# Nanobody variants against a phage HTH_XRE domain protein

The surface covered by the nanobody was mostly helical. One long helix presented small hydrophobic side chains among charged and polar ones, and beside it the end of another helix contributed a tyrosine and neighbouring alanines. This surface belonged to an HTH_XRE domain containing protein from an uncultured Caudovirales phage.

Target sequence: METTTQAAIRVIREKAERSGFTLSDVAYAAGVDKAQVSRWSTGKVTPLYSAVIKLQEACDALVEVRLAQLQKEREQ

Starting nanobody: QVQLQESGGGLVQAGGSLRLSCAASGSDSQPVAMGWYRQAPGKQREFVAISLGALKIYAGSVKGRFTISRDNAKNTVYLQMNSLEPEDTAVYYCNVYKGLRKYWGQGTQVTVSA

A model of the two together, with the target as the first chain:
């Protein structure tokens, strides 16, 4: 059974993957150890809310940059 | 609420250099991402560079010429722009991601004459 925290991390991972990033890429960008994010995903550890927000912020920034770069390439 | 103060724009001849600064205030924690976009007249705002934790990502058109850096103690991001070309002429905007929101500065004009 998936907790609310596990669901939030799954949604972050899915958003990242749609733009070609792994959850590990998001963790690295957020300054969060990927092993710790793995423990959060499996429910072994419950993260602070602020840590989940950092992951979401990093994910959103990566995705936006990727989309902007792709849009620029198409305008060639 | 995050406030962004940009500086360092101006007029420069092709081949010259400028350094932009953007200080973020109004938050007691560091933004995860701080970056630069630019908008030339009649064009859409385009990505220039972003500092995202330890990652630095650049648009292809500026790679090798521009360098982004941060001073986390001051919540300030810098853009060192070298080998400037007339095509770099634009209003340069700082942005940050904080609290699931994007914040933008007022913009600073960079004009590169031939």
């Amino acid at each position: 059974m998936e907790t609310t925290t596990q669901a939030a991390i799954r949604v972050i991972r899915e958003k990242a993957e749609r733009s070609g990033f792994t959850l590990s890429d998001v963790a690295y960008a957020a300054g969060v150890d990927k092993a710790q994010v793995s423990r959060w995903s499996t429910g072994k550890v419950t993260p602070l809310y602020s840590a989940v927000i950092k992951l979401q912020e990093a994910c959103d920034a990566l995705v936006e940059v990727r989309l902007a770069q792709l849009q620029k390439e198409r305008e060639q | 609420q995050v406030q962004l103060q940009e500086s360092g724009g101006g007029l420069v001849q092709a081949g010259g250099s400028l350094r932009l600064s953007c200080a973020a205030s109004g938050s007691d924690s560091q933004p995860v991402a701080m970056g630069w976009y630019r908008q030339a007249p009649g064009k859409q705002r385009e990505f220039v560079a972003i500092s995202l934790g330890a990652l630095k990502i650049y648009a292809g058109s500026v790679k090798g010429r521009f360098t982004i850096s941060r001073d986390n103690a001051k919540n300030t991001v810098y853009l060192q722009m070298n080998s400037l070309e007339p095509e770099d002429t634009a209003v340069y905007y700082c942005n940050v991601y904080k609290g699931l929101r994007k914040y933008w500065g007022q913009g600073t004009q960079v004009t590169v004459s031939a």

Structures and outcomes alike came from computational prediction, and nothing was measured in the laboratory. Each trial altered the parent sequence, meaning the best design up to that point, and changes were carried forward only where stated.

## The CDR1 and CDR3 contacts and the CDR2 edge

Trial 1 changed binder Val32 to Lys in CDR1 and Gly99 to Val in CDR3, and predicted binding was greatly reduced. Val32 had rested against target Lys54, Glu57 and Ala58, while the Gly99 backbone hydrogen-bonded to target Glu57. The variant could not be placed reliably. A positive charge near target Lys54 or a stiffer CDR3 might have been responsible.

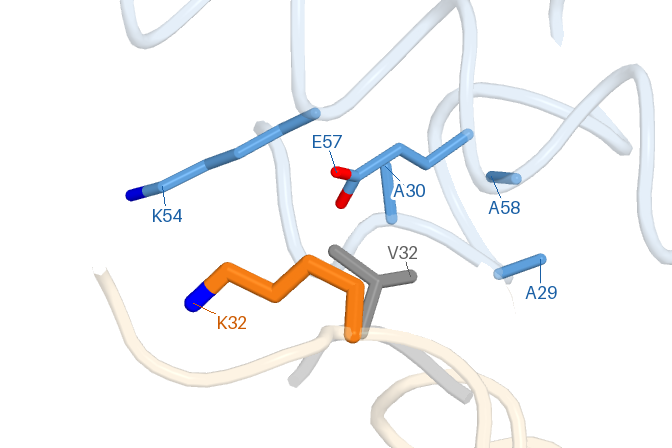
Binder Val32 to Lys, with the old side chain in gray, the new one in orange, and target residues including Lys54, Glu57 and Ala58 in blue. Throughout, dashed lines are the polar contacts of just the one model drawn; a bond that most other predictions lack is treated as absent in the text.

In trial 2, binder Ala54 to Asn in CDR2 and Tyr97 to His in CDR3 improved predicted binding. Asn54 kept alanine's contact with target Tyr28 and added a hydrogen bond to its backbone, a role suited to an amide. His97, like the tyrosine, lay against target Asp60, Ala61 and Glu64 and hydrogen-bonded to Glu64. Elsewhere, binder Val32 gained a backbone hydrogen bond to target Glu57, and binder Leu100 lost contact with target Ile53. Both changes entered the parent sequence.

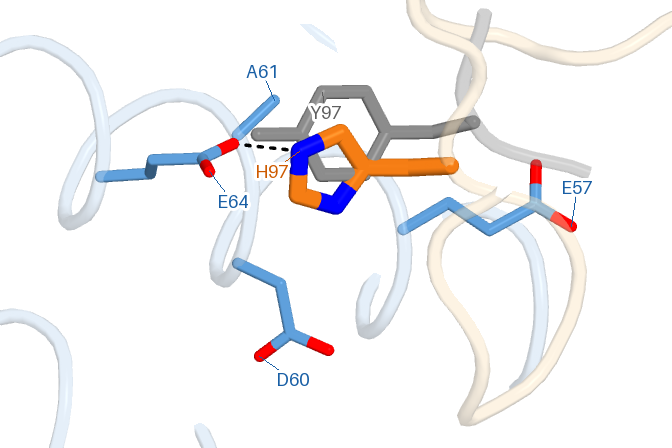
Binder Tyr97 to His beside target Glu57, Asp60, Ala61 and Glu64.

## CDR2 and the alanine-rich patch

Trial 3, binder Leu52 to Trp with Leu55 to Val, was predicted to be very harmful. Leu52 had bridged the two helices through target Ala29, Ala58, Ala61 and Leu62, and Leu55 had covered target Tyr28 and Ala29. No dependable complex emerged. Tryptophan may have been too bulky, or valine too short.

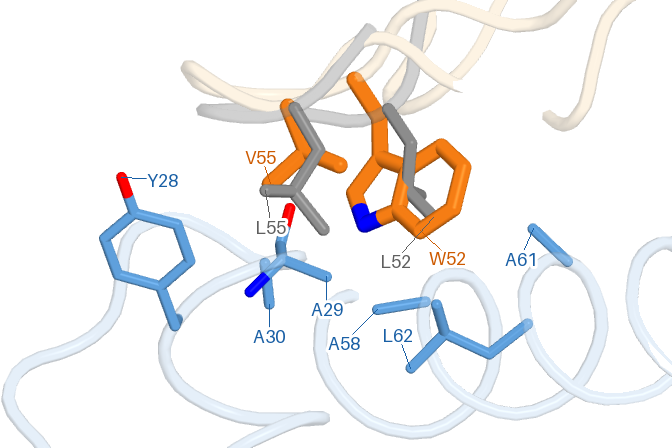
Binder Leu52 to Trp and Leu55 to Val near target Tyr28, Ala29, Ala58, Ala61 and Leu62.

With binder Asn54 to Gly alone, trial 4 was predicted to bind worse. Glycine retained neither the hydrogen bond nor the packing with target Tyr28. The asparagine therefore appeared useful, either through those contacts or by keeping the loop less flexible.

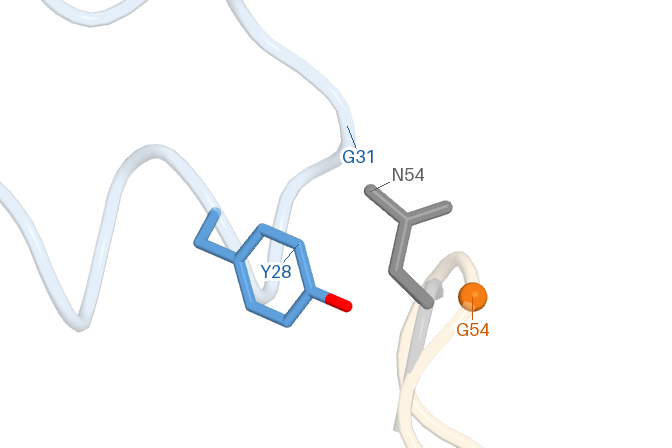
Binder Asn54 to Gly beside target Tyr28 and Gly31.

Trial 5 combined binder Leu52 to Tyr with Leu55 to Val and sharply reduced predicted binding. The leucines' contacts around target Ala29 gave way to an uncertain placement. An aromatic ring may have crowded the patch, but the valine shared with trial 3 could equally have explained both results.

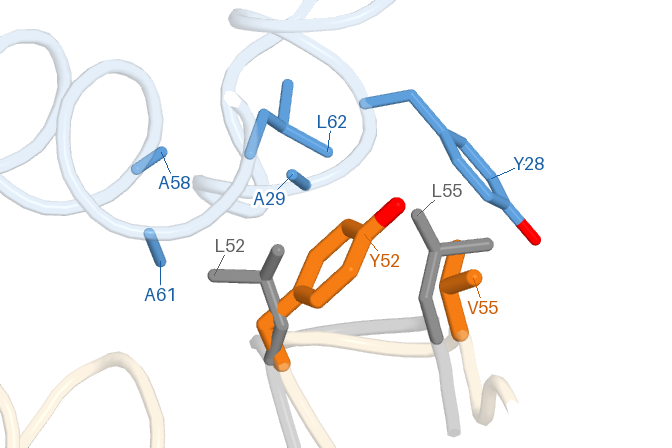
Binder Leu52 to Tyr and Leu55 to Val near target Tyr28, Ala29, Ala58, Ala61 and Leu62.

## The long helix and its borders

Predicted binding was reduced in trial 6, which changed binder Ile57 to Val in CDR2 and Lys98 to Arg in CDR3. Ile57 had grazed target Leu62, Val65 and Gln69, and the shorter valine reached only the last two. Arg98 preserved lysine's salt bridge to target Glu57. These small differences did not clearly explain the result.

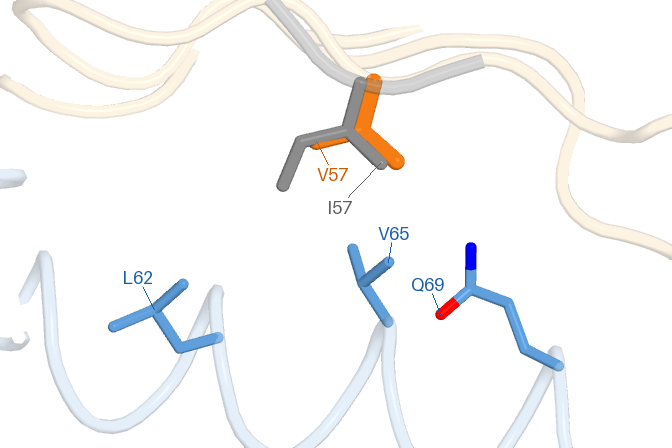
Binder Ile57 to Val beside target Leu62, Val65 and Gln69.

Trial 7 changed binder Asn54 to Leu and His97 back to Tyr, a pair predicted to be harmful. Leucine, whose side chain cannot hydrogen-bond, only brushed target Tyr28. Tyr97 kept its contacts with target Ala61 and Glu64 but not Asp60, and binder Val32 lost its backbone bond to target Glu57. The cost could not be assigned to either change.

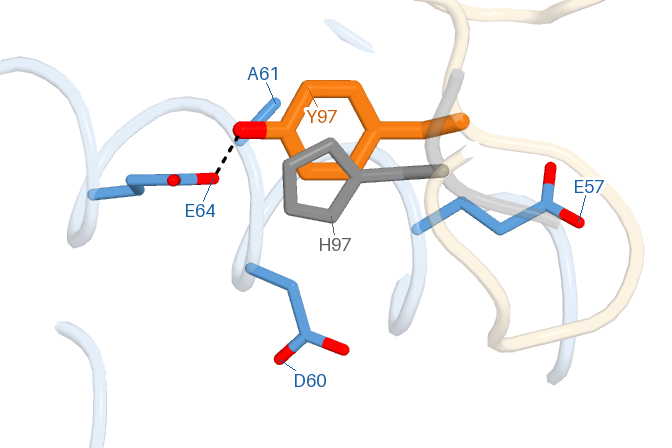
Binder His97 to Tyr beside target Glu57, Asp60, Ala61 and Glu64.

The trial 8 variant, carrying binder Pro31 to Arg in CDR1 and Asn54 to Val, was predicted to bind far worse. Pro31 had made only a glancing contact with target Glu57, whereas Asn54 had bonded to target Tyr28. The new complex was too uncertain to interpret, although the missing amide and the long, charged arginine were both plausible causes.

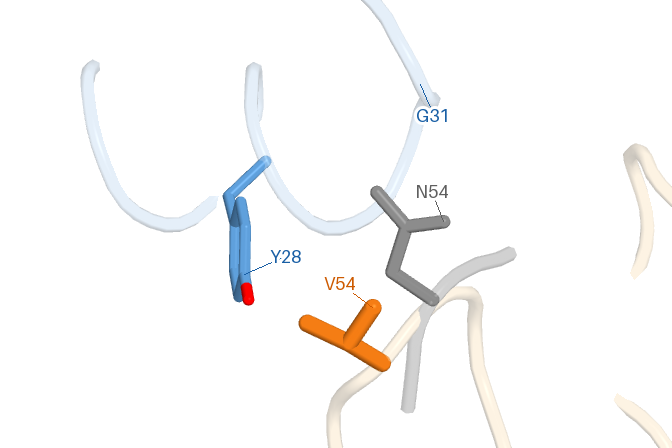
Binder Asn54 to Val beside target Tyr28 and Gly31.

In trial 9, binder Val32 to Asp and Tyr58 to Gln in CDR2 greatly reduced predicted binding. Val32 had sat against target Lys54, Glu57 and Ala58, while Tyr58 scarcely reached target Gln69. No reliable arrangement was found. A carboxylate in a nonpolar contact, close to target Glu57, was a likely but unisolated cause.

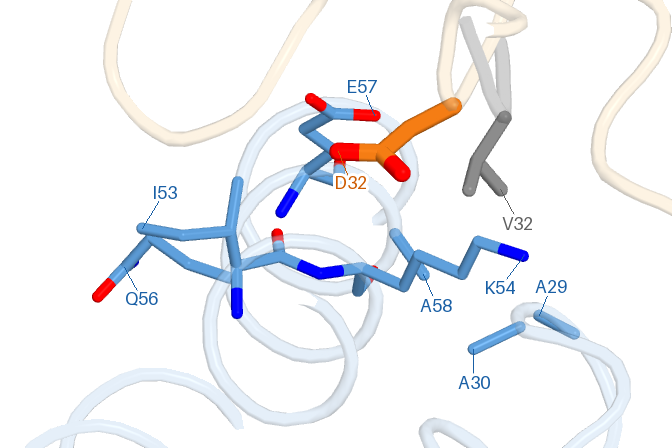
Binder Val32 to Asp, overlaid on the parent's pose, near target Lys54, Glu57 and Ala58.

Trial 10 made two CDR3 changes, Lys98 to Tyr and Leu100 to Ile, which together were predicted to be very harmful. Lys98 had paired with target Glu57, and Leu100 had leaned on target Gln56. The variant's contacts were unresolved, but tyrosine could not have supplied the salt bridge, and isoleucine's branching may have fitted poorly.

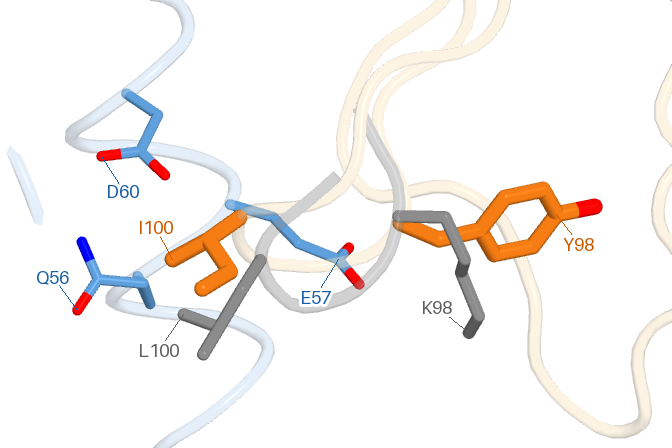
Binder Lys98 to Tyr and Leu100 to Ile, overlaid on the parent's pose, near target Gln56, Glu57 and Asp60.

## The hydrophobic centre and the Tyr28 edge of the target

Binder Val32 to Leu and Leu52 to Phe, in trial 11, left predicted binding much reduced. Both original side chains had touched target Ala58, and no credible placement was obtained with their replacements. Because both positions remained hydrophobic, the result suggested a limit on size or shape at one or both.

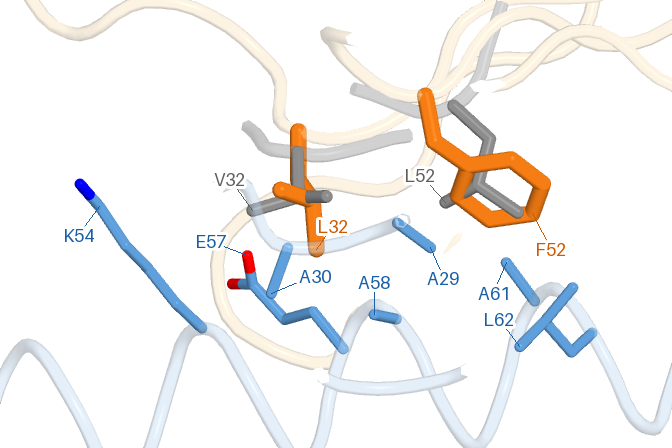
Binder Val32 to Leu and Leu52 to Phe near target Ala29, Lys54, Glu57, Ala58 and Leu62.

Trial 12 introduced binder Asn54 to Tyr and Tyr58 to His, and the variant was predicted to bind worse. Tyr54 lay against target Tyr28 without the hydrogen bond, and His58 lost the faint contact with target Gln69. Binder Val32 also lost its bond to target Glu57, and binder Leu55 and His97 no longer packed against target Ala29 and Glu64, respectively. This suggested a wider shift in fit.

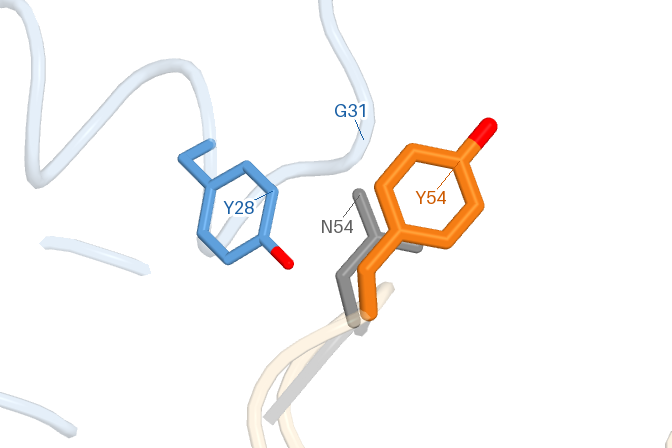
Binder Asn54 to Tyr beside target Tyr28 and Gly31.

In trial 13, the single change of binder Leu52 to Asn greatly reduced predicted binding. Leucine's contacts with target Ala29, Ala58, Ala61 and Leu62 were replaced by no well-defined interface. Asparagine is similar in size but polar, so this patch probably required a nonpolar partner.

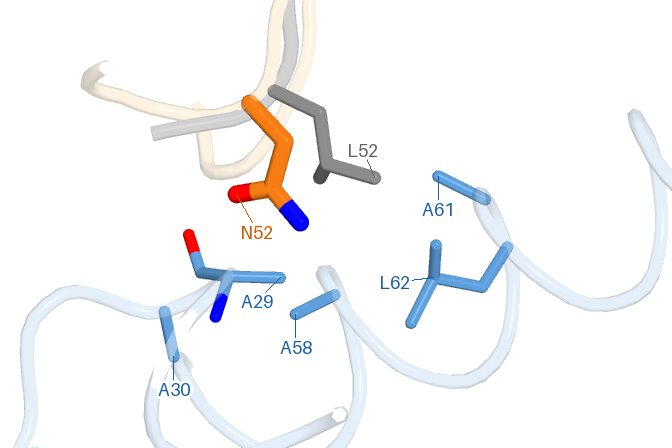
Binder Leu52 to Asn, overlaid on the parent's pose, near target Ala29, Ala58, Ala61 and Leu62.

Trial 14 changed binder Ile50 to Leu in CDR2 and left predicted binding essentially unchanged. Leu50 kept the contact with target Val65 and also reached Ala61. However, binder Val32 lost target Ala58, and binder Asn54 lost its packing and hydrogen bond with target Tyr28. The gain may have offset the losses, and the parent sequence retained Ile50.

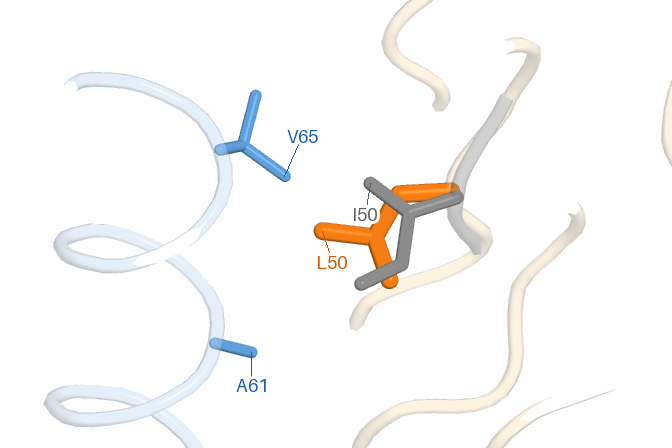
Binder Ile50 to Leu beside target Ala61 and Val65.

## The loops around the centre

Trial 15 paired binder Asn54 to His with Lys98 to Tyr and was predicted to bind far worse. The changes replaced the amide bonded to target Tyr28 and the charge paired with target Glu57, and the nanobody could not be positioned with confidence. As in trial 10, loss of the salt bridge was a possible cause, but Tyr98 was never tested alone.

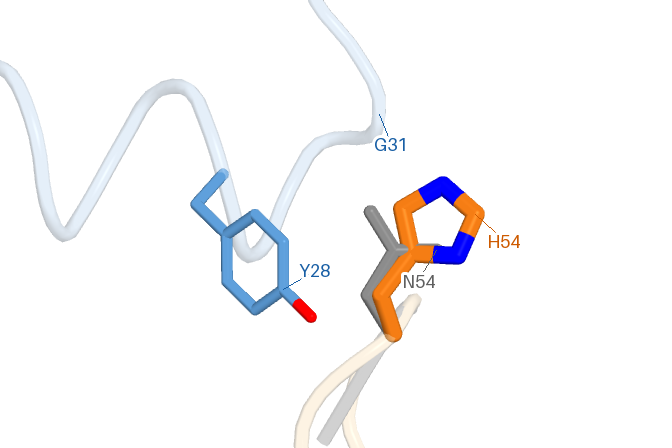
Binder Asn54 to His beside target Tyr28 and Gly31.

In trial 16, binder Pro31 to Leu was predicted to be helpful. Proline had only skimmed target Glu57, and leucine made no consistent target contact. Binder Val32 lost its packing and backbone bond with target Glu57, and binder Leu52 lost target Ala61. The contacts thus did not explain the gain, which may have reflected a freer CDR1 backbone. Leu31 joined the parent sequence.

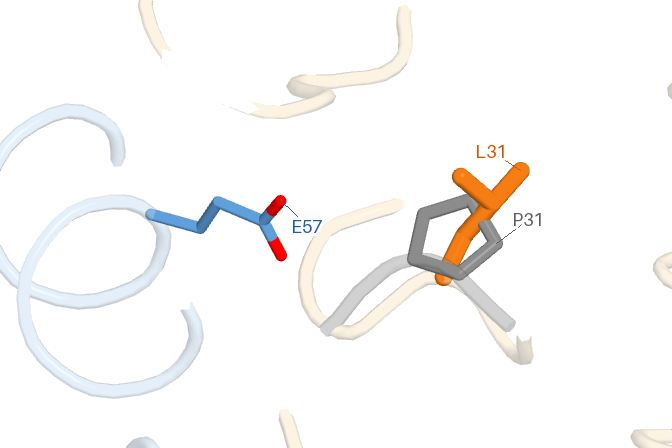
Binder Pro31 to Leu, shown with target Glu57.

Trial 17 changed binder Gly53 to Ile in CDR2 and His97 to Phe, and predicted binding was improved. Binder Ile53 kept glycine's backbone hydrogen bond with target Ala29 and added nonpolar packing against target Ala30 and Gly31. Phe97 gave up the hydrogen bond to target Glu64 but laid its ring against that residue as well as Asp60 and Ala61. Binder Leu52 also gained packing against target Ala58. Broader packing plausibly helped, although the two changes were not separated. Both were kept.

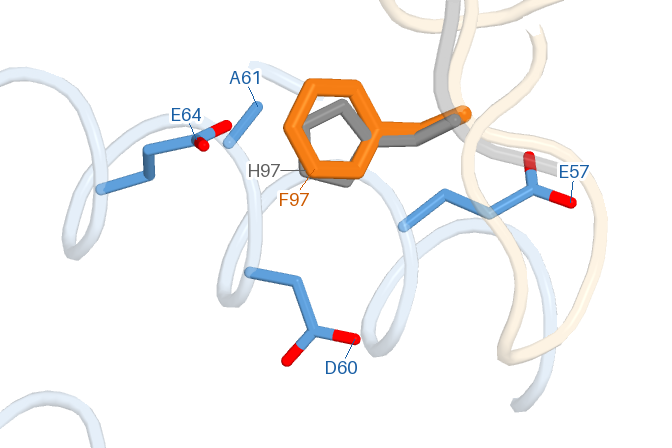
Binder His97 to Phe beside target Glu57, Asp60, Ala61 and Glu64.

## The interface as a whole

The best design came from trial 17 and differed from the start by Pro31 to Leu, Gly53 to Ile, Ala54 to Asn and Tyr97 to Phe. It was predicted to bind far better than the starting nanobody, with a confidently modelled interface.

Final nanobody: QVQLQESGGGLVQAGGSLRLSCAASGSDSQLVAMGWYRQAPGKQREFVAISLINLKIYAGSVKGRFTISRDNAKNTVYLQMNSLEPEDTAVYYCNVFKGLRKYWGQGTQVTVSA

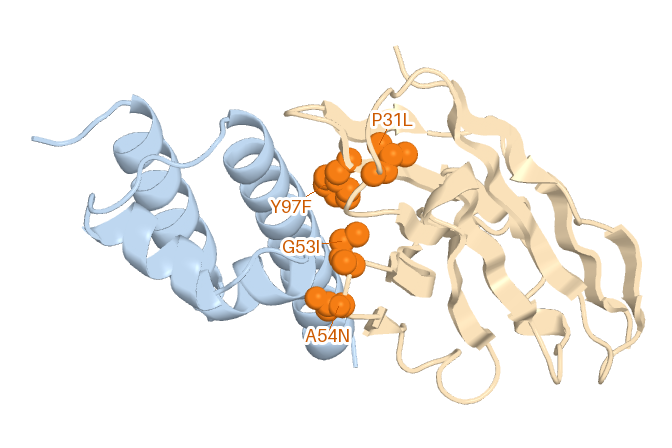
The final complex, with the target in pale blue, the binder in pale orange and the side chains that differ from the start as orange spheres.

The predictions favored moderately sized aliphatic side chains at the centre: binder Val32, Leu52 and Ile53 over the target's alanine-rich patch, and binder Ile50 and Ile57 alongside framework Phe47 on target Val65. Leucine was predicted to be harmless at binder position 50. At the edge, they favored binder Asn54, whose amide could bond to the backbone of target Tyr28. Binder position 97 held a ring against target Asp60, Ala61 and Glu64, and its hydrogen bond appeared dispensable. Complementary charges surrounded these contacts, with binder Glu46 paired to target Lys72, binder Lys102 to target Glu64 and, in earlier parent sequences, binder Lys98 to target Glu57.

The clearest changes to avoid in the binder were a polar asparagine at position 52 and glycine at 54, each tested alone. Paired changes argued more tentatively against aromatic residues at 52, charged or larger residues at 32, a shorter side chain at 55, other replacements of Asn54 and loss of the positive charge at 98.